# Antibody Fv designs against a translation initiation factor

Translation initiation factor, the target: MKKKLISGFPSDIKESIELIEREAQKIVVTTEKRSYGKTVTLISGIEEEVAKGVLKNLKKKLGCGGTYKNGAIELQGDHRDKIKKILVEEGFKEENIEVE

Starting Fv, numbered sequentially along each chain: VH: QVQLTESGPGLVAPSQSLSITCTVSGFSLTSFYMHWVRQPPGKGLEWLVVISFSGRTYYNSALKSRLSISKDNSKSQVFLKMNSLQTDDTAMYYCARLTFDDYWGQGTTLTVSS VL: DIELTQSPATLSVTPGDSVSLSCRASQSIDDDLHWYQQKSHESPRLLIKYVSDLESGIPSRFSGSGSGTDFTLSINSVETEDFGMYFCQQNRNNIQTFGGGTKLEIK

Structure prediction before any mutation:
């Protein structure tokens, strides 16, 4: 959750803010080669409070390790073929997801 | 064709305020964190601040009281402000995207002198 | 904030020498340690991510090692184009830091 906001907002306002954040987020997915021939999938554009839940679901559905830091999700392996579907299931708009 | 370009005032008197703009192209500010880093002449790099996709900010603790960062996503611009300038704030100021590959602007020089 | 201490401050070498540059963190940063090069009058450039992962286009004479608090950048057979400043950087959390740098200069 993106919140530096004061705790105590009514729950429907908080839920609306979270929904607006998901719909407004523009996501870029790419891969990067690492040492020993390994590939990672990188996802930028998902805020930290949302990213932890998304990361947990991605790791489960893809059967891989991963982490979140400095505005990016990092997943072991090349998952470009599957990532857009999973993110859409999480509530992100397909038109806002660019896979490079 | 990711590009970052800093622009600022060049010369400022002590006690005044700095305002520097970073204009980006080739990516959306809603997709990447943006950083400011400075480098005094002949010295090392000092990280200043980052702004997130939605505008959350994290500051170098030693400078936090004098710094603010903001952005205009529609104009592809990131703004750095620093108050109460001293001569030791003289430096090259860089904006940078440090997610995925690193991208740096060419930097803009600030001289704080009476 | 996490402090990074680089040593030595200056390293004078002849092309063809092999060298090691040290970076020490004030607390464990696991493998969230990266190395940048900066040549005279240029912006910094990332050389190595996550201790040991060379960026695309970086020559294999560069390598990195370490973990936790102690990290090393090694250059086998220094070439004239390698002279300049080297900085370590950590991104363990949202507040980042750079080391003070090591100047690699011709002897």
């Amino acid at each position: 959750m993106k919140k530096k906001l004061i705790s105590g907002f009514p729950s429907d306002i908080k839920e609306s803010i979270e929904l607006i954040e998901r719909e407004a987020q523009k996501i870029v997915v790419t891969t990067e080669k690492r040492s020993y021939g390994k590939t990672v999938t990188l996802i930028s554009g998902i805020e930290e409070e949302v990213a932890k839940g998304v990361l947990k679901n991605l790791k489960k559905k893809l059967g891989c390790g991963g982490t979140y830091k400095n505005g990016a999700i990092e997943l072991q392996g090349d998952h470009r073929d599957k990532i857009k579907k999973i993110l859409v299931e999480e509530g992100f708009k397909e038109e806002n997801i660019e896979v490079e | 064709q990711v590009q970052l370009t800093e622009s600022g005032p060049g010369l400022v008197a002590p006690s005044q305020s700095l305002s520097i703009t970073c204009t980006v192209s080739g990516f959306s500010l809603t997709s990447f964190y943006m950083h400011w880093v400075r480098q005094p002449p002949g010295k090392g790099l000092e990280w200043l601040v980052v702004i997130s996709f939605s505008g959350r900010t994290y500051y170098n603790s030693a400078l936090k009281s004098r710094l603010s960062i903001s952005k205009d996503n529609s104009k592809s611009q990131v703004f750095l402000k620093m108050n109460s300038l001293q001569t030791d704030d003289t430096a090259m100021y860089y904006c940078a995207r440090l997610t995925f590959d690193d991208y740096w602007g060419q930097g803009t020089t600030l001289t704080v002198s009476s | 904030d996490i402090e990074l201490t680089q040593s030595p401050a200056t390293l004078s070498v002849t092309p063809g020498d092999s060298v090691s540059l040290s970076c020490r963190a004030s607390q464990s940063i696991d493998d969230d340690l990266h190395w940048y090069q900066q040549k005279s009058h240029e912006s910094p450039r990332l050389l190595i991510k996550y201790v040991s992962d060379l960026e695309s286009g970086i020559p294999s004479r560069f390598s990195g090692s370490g973990s936790g608090t102690d990290f090393t950048l090694s250059i086998n057979s220094v070439e004239t184009e390698d002279f300049g400043m080297y900085f370590c950087q950590q991104n363990r959390n949202n507040i980042q830091t750079f080391g003070g740098g090591t100047k690699l200069e011709i002897k």

Nothing was tested in the laboratory; all structures and effects on binding were computed predictions.

## Design 1

The edits were heavy-chain serine 52 to arginine and threonine 99 to isoleucine, and light-chain aspartate 32 to threonine. In the target, the serine had hydrogen-bonded to Glu47, the threonine had grazed Ser44, Asn70 and Ala72, and the aspartate had salt-bridged Lys69.

Against the parent, predicted binding was far weaker. No reliable complex emerged, leaving the cause uncertain, though threonine could not have kept the salt bridge.

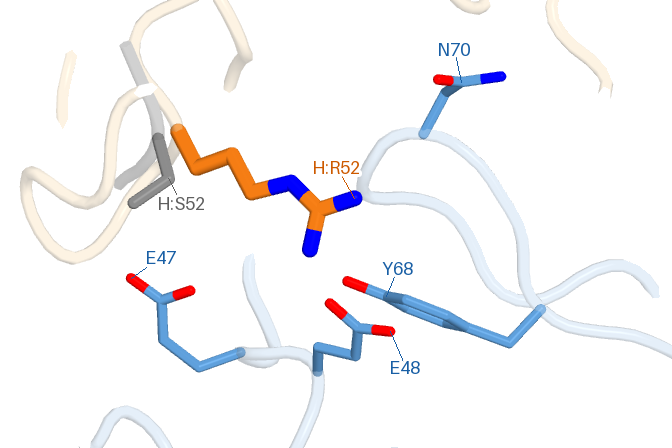
Heavy-chain serine 52 (gray) to arginine (orange), overlaid on the parent's pose near the target's Glu47 and Glu48 (blue). Throughout, dashed lines are the polar contacts of just the one model drawn; the text counts only contacts that most of the models share.

## Design 2

Heavy-chain serine 31 went to aspartate, phenylalanine 32 to leucine and phenylalanine 53 to asparagine, with light-chain leucine 54 to phenylalanine. The serine had hydrogen-bonded to the target's Lys26, Ser44 and Gly45, and the phenylalanines had covered its Val28 and Ser44, and its Gly45–Glu47 and Gly71, respectively. The leucine had made no lasting contact.

The set appeared highly detrimental to predicted binding. The model could not place the Fv with confidence; shrinking both aromatic side chains may have removed too much packing.

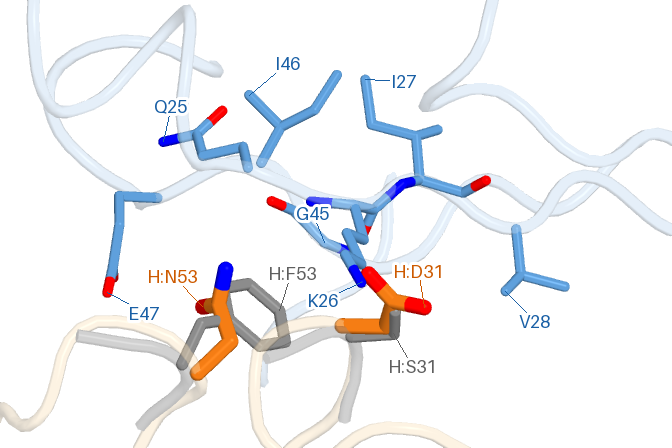
Heavy-chain serine 31 to aspartate and phenylalanine 53 to asparagine, overlaid on the parent's pose beside the target's Lys26 and Gly45–Glu47.

## Design 3

The edits were heavy-chain arginine 56 to asparagine and aspartate 102 to tyrosine, and light-chain serine 52 to aspartate. The arginine had salt-bridged the target's Glu49, the aspartate had lacked stable contacts, and the serine had brushed the target's Ser35.

The variant showed a computed gain in affinity and became the parent. Heavy-chain Asn56 hydrogen-bonded to the target's Glu47, while the other new residues added no contacts. Heavy-chain Asp101 no longer sat near the target's Glu32, so reduced repulsion may have helped, but no single edit could be credited.

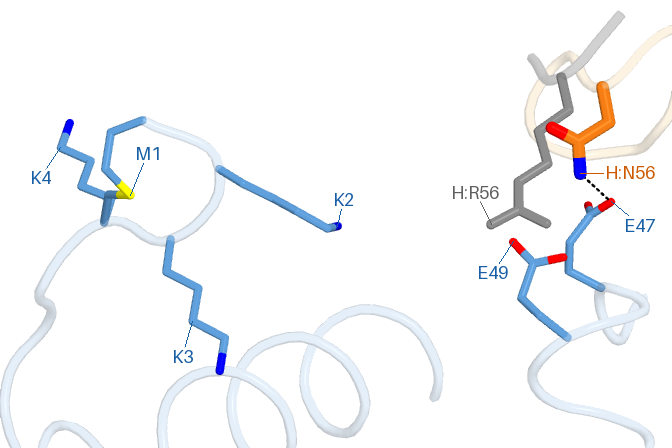
Heavy-chain arginine 56 to asparagine, with the target's Glu47 and Glu49.

## Design 4

Light-chain aspartate 53, which in this parent only skimmed the target's Lys33, was changed to asparagine.

Once the edit was made, the modelled interaction strengthened, and it was carried forward. The asparagine packed against the target's Lys33 and hydrogen-bonded to the backbone there and at Arg34. Light-chain Asp31 also engaged the target's Ser35, although some contacts with its Asn70 lapsed. An amide can donate hydrogen bonds as well as accept them, which probably suited this exposed backbone better than a carboxylate.

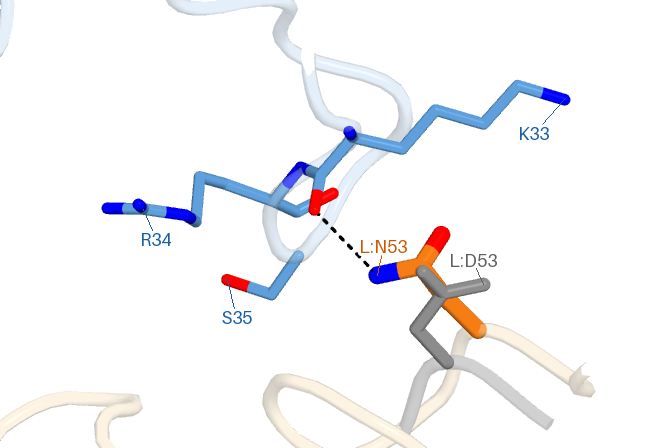
Light-chain aspartate 53 to asparagine, with the target's Lys33, Arg34 and Ser35.

## Design 5

Heavy-chain serine 28 went to glycine, tyrosine 33 to aspartate and serine 54 to threonine, with light-chain asparagine 93 to valine. The first serine had held no contact, while the second had hydrogen-bonded to the target's Glu47. The tyrosine had bonded to the target's Tyr68 and covered its Asn70 and Gly71; the asparagine had grazed that same Asn70.

The predicted call was sharply reduced binding. No trustworthy pose resulted, but replacing a ring with an acid near the target's Glu47–Glu49 was a plausible cause.

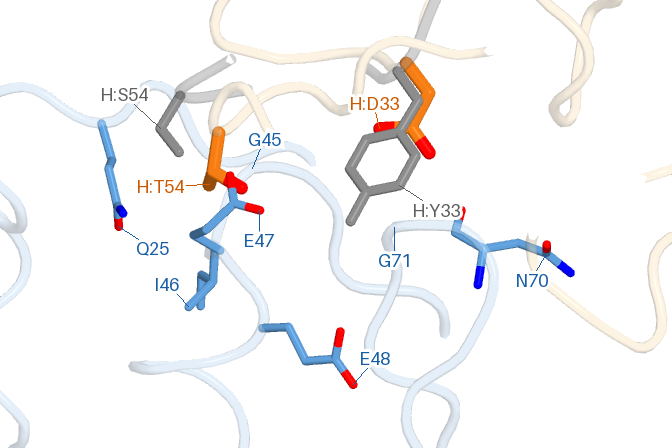
Heavy-chain tyrosine 33 to aspartate and serine 54 to threonine, overlaid on the parent's pose near the target's Glu47, Asn70 and Gly71.

## Design 6

The edits were heavy-chain phenylalanine 32 to tyrosine, phenylalanine 53 to lysine and serine 54 to lysine, and light-chain aspartate 52 to tyrosine. In the target, these had respectively contacted Val28 and Ser44; Gly45–Glu47 and Gly71; Glu47; and Ser35.

With these edits, the Fv was predicted to rank far below the parent, and its placement was uncertain. Positive charge near the acidic loop may have been a poor substitute for close packing.

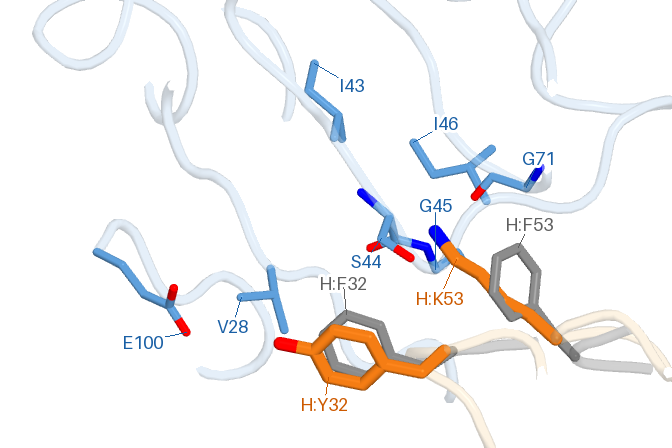
Heavy-chain phenylalanine 53 to lysine and phenylalanine 32 to tyrosine, overlaid on the parent's pose beside the target's Val28, Ser44 and Gly45.

## Design 7

Heavy-chain tyrosine 33 went to tryptophan, phenylalanine 53 to leucine, threonine 57 to glycine and phenylalanine 100 to methionine. The tyrosine had met the target's Tyr68, Asn70 and Gly71, and the threonine nothing consistently. The phenylalanines had covered the target's Gly45–Glu47 and Gly71, and its strand residues Val28–Thr30, Leu42 and Ser44, respectively.

Compared with the parent, modelled binding was stronger, and all four edits were kept. Tryptophan added packing against the target's Glu48, leucine still covered its Gly45–Glu47, and methionine reached its Ile43 while giving up Val29. Hydrogen bonds from heavy-chain Ser52, Ser54 and Asn56 shifted from the target's Glu47 to Glu48 and Glu49. A broader ring and a flexible nonpolar chain may have fitted better, though neither was tested alone.

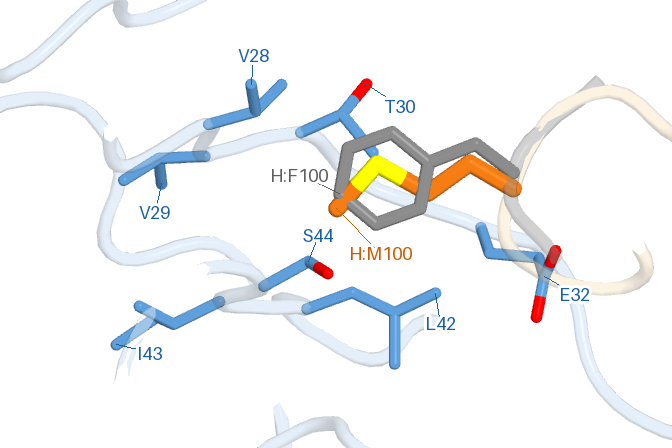
Heavy-chain phenylalanine 100 to methionine, with the target's Val28, Thr30 and Leu42–Ser44.

## Design 8

Heavy-chain serine 28 went to glycine, leucine 53 to valine, serine 54 to proline and tyrosine 58 to aspartate. In the target, these had respectively brushed Lys26, covered Gly45–Glu47, hydrogen-bonded to Glu49, and both bonded to and packed against Glu48.

The combination appeared detrimental to computed binding. Only the proline kept a contact, against the target's Glu47, and other bonds to its Glu48 vanished. Valine was probably too short, and aspartate likely repelled the glutamates.

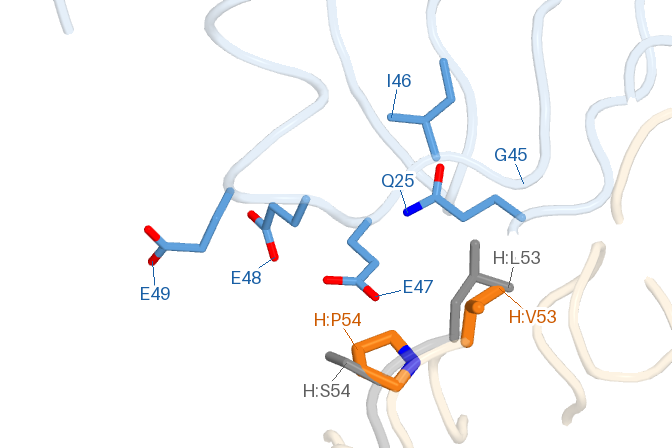
Heavy-chain leucine 53 to valine and serine 54 to proline, with the target's Gly45–Glu49.

## Design 9

The edits were heavy-chain serine 31 to proline, tryptophan 33 to lysine and methionine 100 to valine, and light-chain valine 51 to isoleucine. In the target, the serine had bonded to Lys26, Ser44 and Gly45, and the tryptophan had covered Glu48, Asn70 and Gly71. The methionine had spanned the strands, and the valine had rested on Ser35.

The variant showed a large predicted loss in affinity. Of the serine's hydrogen bonds, proline kept only that to the target's Gly45. Lysine lost the target's Glu48, the new valine reached only its Thr30, and isoleucine merely grazed its Ser35. Lost hydrogen bonds and thinner packing probably both contributed.

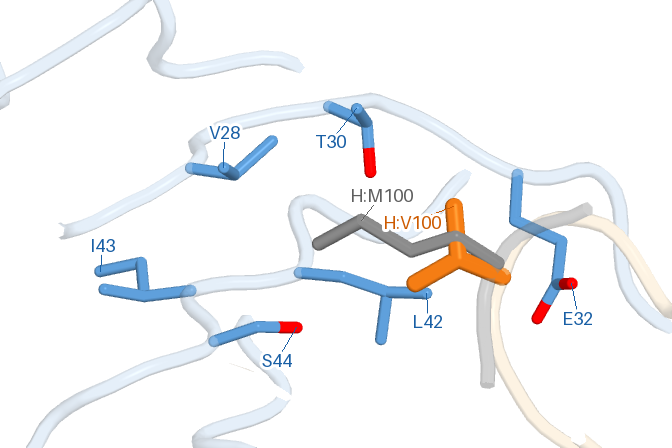
Heavy-chain methionine 100 to valine, with the target's Val28, Thr30 and Leu42–Ser44.

## Design 10

Heavy-chain serine 28 went to asparagine, phenylalanine 32 to proline and tyrosine 58 to glutamate. They had respectively skimmed the target's Lys26, covered its Val28 and Ser44, and held its Glu48.

Once these edits were made, the modelled interaction was severely undermined. None of the new residues held a contact, and heavy-chain Ser31 lost its hydrogen bonds to the target, suggesting that proline had distorted the loop.

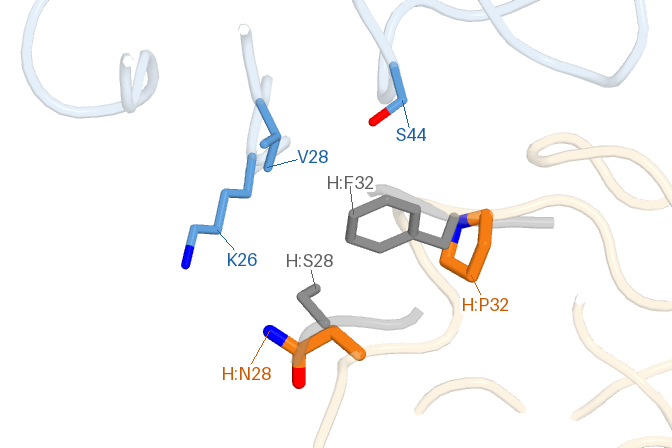
Heavy-chain phenylalanine 32 to proline and serine 28 to asparagine, with the target's Lys26, Val28 and Ser44.

## Design 11

Heavy-chain serine 54, hydrogen-bonded to the target's Glu49, was changed to alanine.

The predicted call was essentially unchanged binding, and the parent stayed. Alanine only brushed the target's Glu47, and heavy-chain Ser52 and Asn56 also lost their bonds to the acidic loop. These bonds may have been worth little because water could replace them.

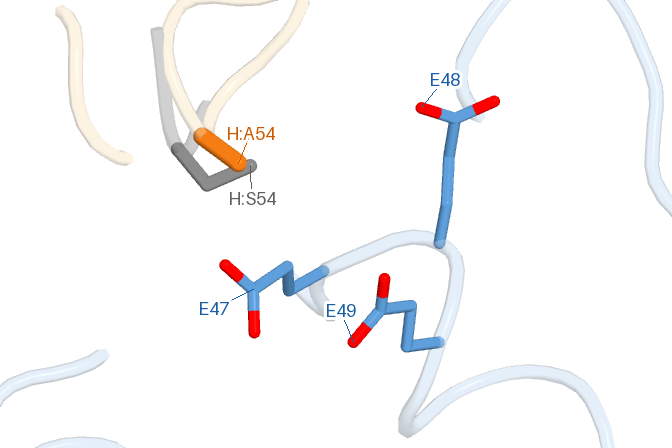
Heavy-chain serine 54 to alanine, with the target's Glu47–Glu49.

## Design 12

The edits were heavy-chain serine 52 to arginine and asparagine 56 to lysine, and light-chain aspartate 52 to glutamine. Both heavy-chain residues had bonded to the target's Glu48, the asparagine also to its Glu49. The aspartate had contacted the target's Ser35 and Tyr36.

With these edits, the Fv was expected to rank alongside the parent, which was retained. Arginine salt-bridged the target's Glu48, lysine found no steady partner, and glutamine's contacts were faint. Gains and losses may have cancelled. Arginine was evidently tolerated here, unlike in the combination and parent of design 1.

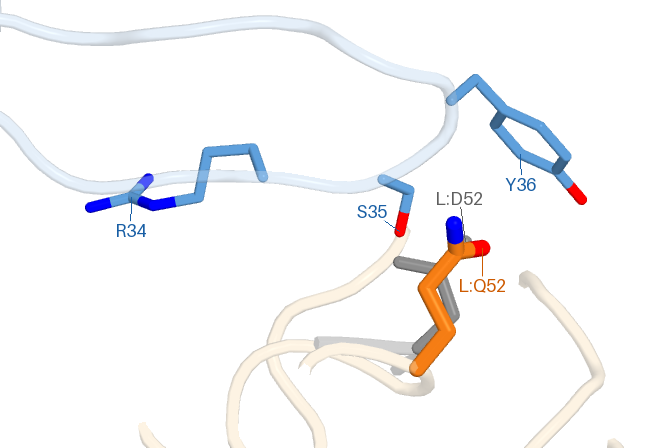
Light-chain aspartate 52 to glutamine, with the target's Arg34, Ser35 and Tyr36.

## Design 13

Heavy-chain serine 52 went to phenylalanine, leucine 53 to lysine and tyrosine 58 to glutamine, with light-chain asparagine 91 to lysine. The serine and tyrosine had bonded to the target's Glu48, the leucine had covered its Gly45–Glu47, and the asparagine had held its Asn70.

Against the parent, predicted binding was much weaker. Phenylalanine packed against the target's Glu48, glutamine disengaged, and light-chain Lys91 kept only a backbone bond. Heavy-chain Lys53 gained hydrogen bonds but left the target's Ile46 and Glu47 uncovered, again suggesting that nonpolar packing mattered there.

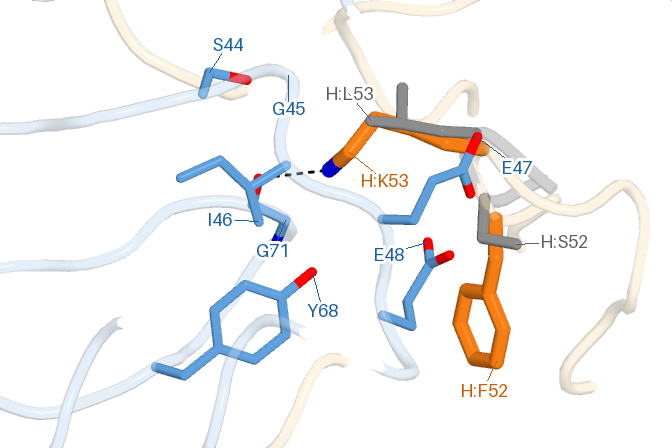
Heavy-chain leucine 53 to lysine and serine 52 to phenylalanine, with the target's Gly45–Glu48 and Gly71.

## Design 14

The edits were heavy-chain phenylalanine 32 to lysine, and light-chain arginine 92 to tyrosine and asparagine 94 to serine. They had respectively covered the target's Val28 and Ser44, sat near its like-charged Lys69, and grazed its Asn70.

The set appeared very detrimental to modelled binding. No dependable pose was found; placing a charge against the target's Val28 may have outweighed any relief of repulsion.

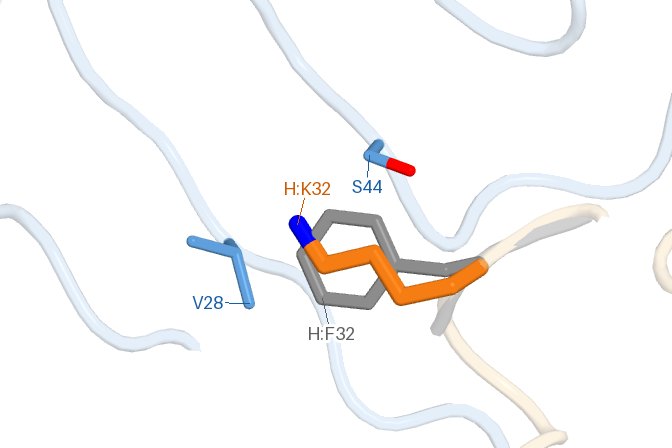
Heavy-chain phenylalanine 32 to lysine, overlaid on the parent's pose beside the target's Val28 and Ser44.

## Design 15

Heavy-chain threonine 30 went to serine, with light-chain aspartate 31 to serine and asparagine 91 to isoleucine. They had respectively brushed the target's Ala24–Lys26 and Gly45, bonded to its Ser35, and held its Asn70.

The variant showed no real change in computed affinity and was not adopted. Light-chain Ser31 still bonded to the target's Ser35, isoleucine kept the backbone bond to its Asn70, and heavy-chain Ser30 remained peripheral, which probably explained the tolerance.

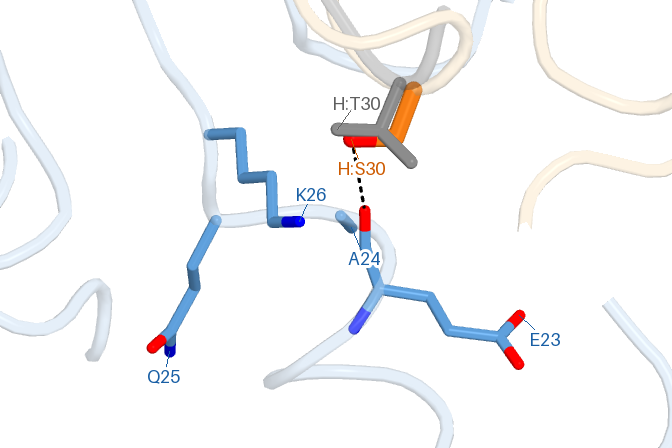
Heavy-chain threonine 30 to serine, with the target's Ala24, Gln25 and Lys26.

## What the predictions favored

The best was design 7, which carried the edits of designs 3 and 4 and was predicted, in a confident pose, to bind far better than the starting Fv.

Final sequence: VH: QVQLTESGPGLVAPSQSLSITCTVSGFSLTSFWMHWVRQPPGKGLEWLVVISLSGNGYYNSALKSRLSISKDNSKSQVFLKMNSLQTDDTAMYYCARLTMDYYWGQGTTLTVSS VL: DIELTQSPATLSVTPGDSVSLSCRASQSIDDDLHWYQQKSHESPRLLIKYVDNLESGIPSRFSGSGSGTDFTLSINSVETEDFGMYFCQQNRNNIQTFGGGTKLEIK

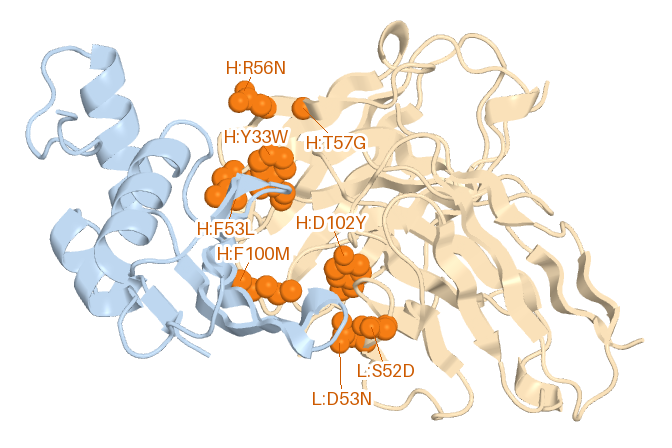
The final complex, with the target pale blue, the Fv pale orange and side chains differing from the start as orange spheres.

The predictions favored nonpolar coverage by the heavy chain: Phe32 and a long side chain such as Met100 on the target's strands around Val28 and Ser44, Trp33 over its Glu48, Asn70 and Gly71, and leucine or phenylalanine at 53 against its Gly45–Glu47. Heavy-chain Ser31 and Tyr58 supplied hydrogen bonds beside that packing. Every design replacing heavy-chain Ser31, Phe32 or Tyr58 fared worse, although always with other edits present.

On the light chain, the predictions favored a neutral amide at 53 against the target's Lys33–Arg34 backbone, the only gain traced to a single edit. Light-chain Asp32 and Lys49 retained salt bridges to the target's Lys69 and Glu32. Heavy-chain 30 and light-chain 31 accepted serine, heavy-chain 54 alanine and light-chain 91 isoleucine.

The predictions argued against shortened or charged side chains at the packing positions, proline at heavy-chain 31 or 32, and acids facing the target's Glu47–Glu49. Adding positive charge toward that loop brought no predicted gain.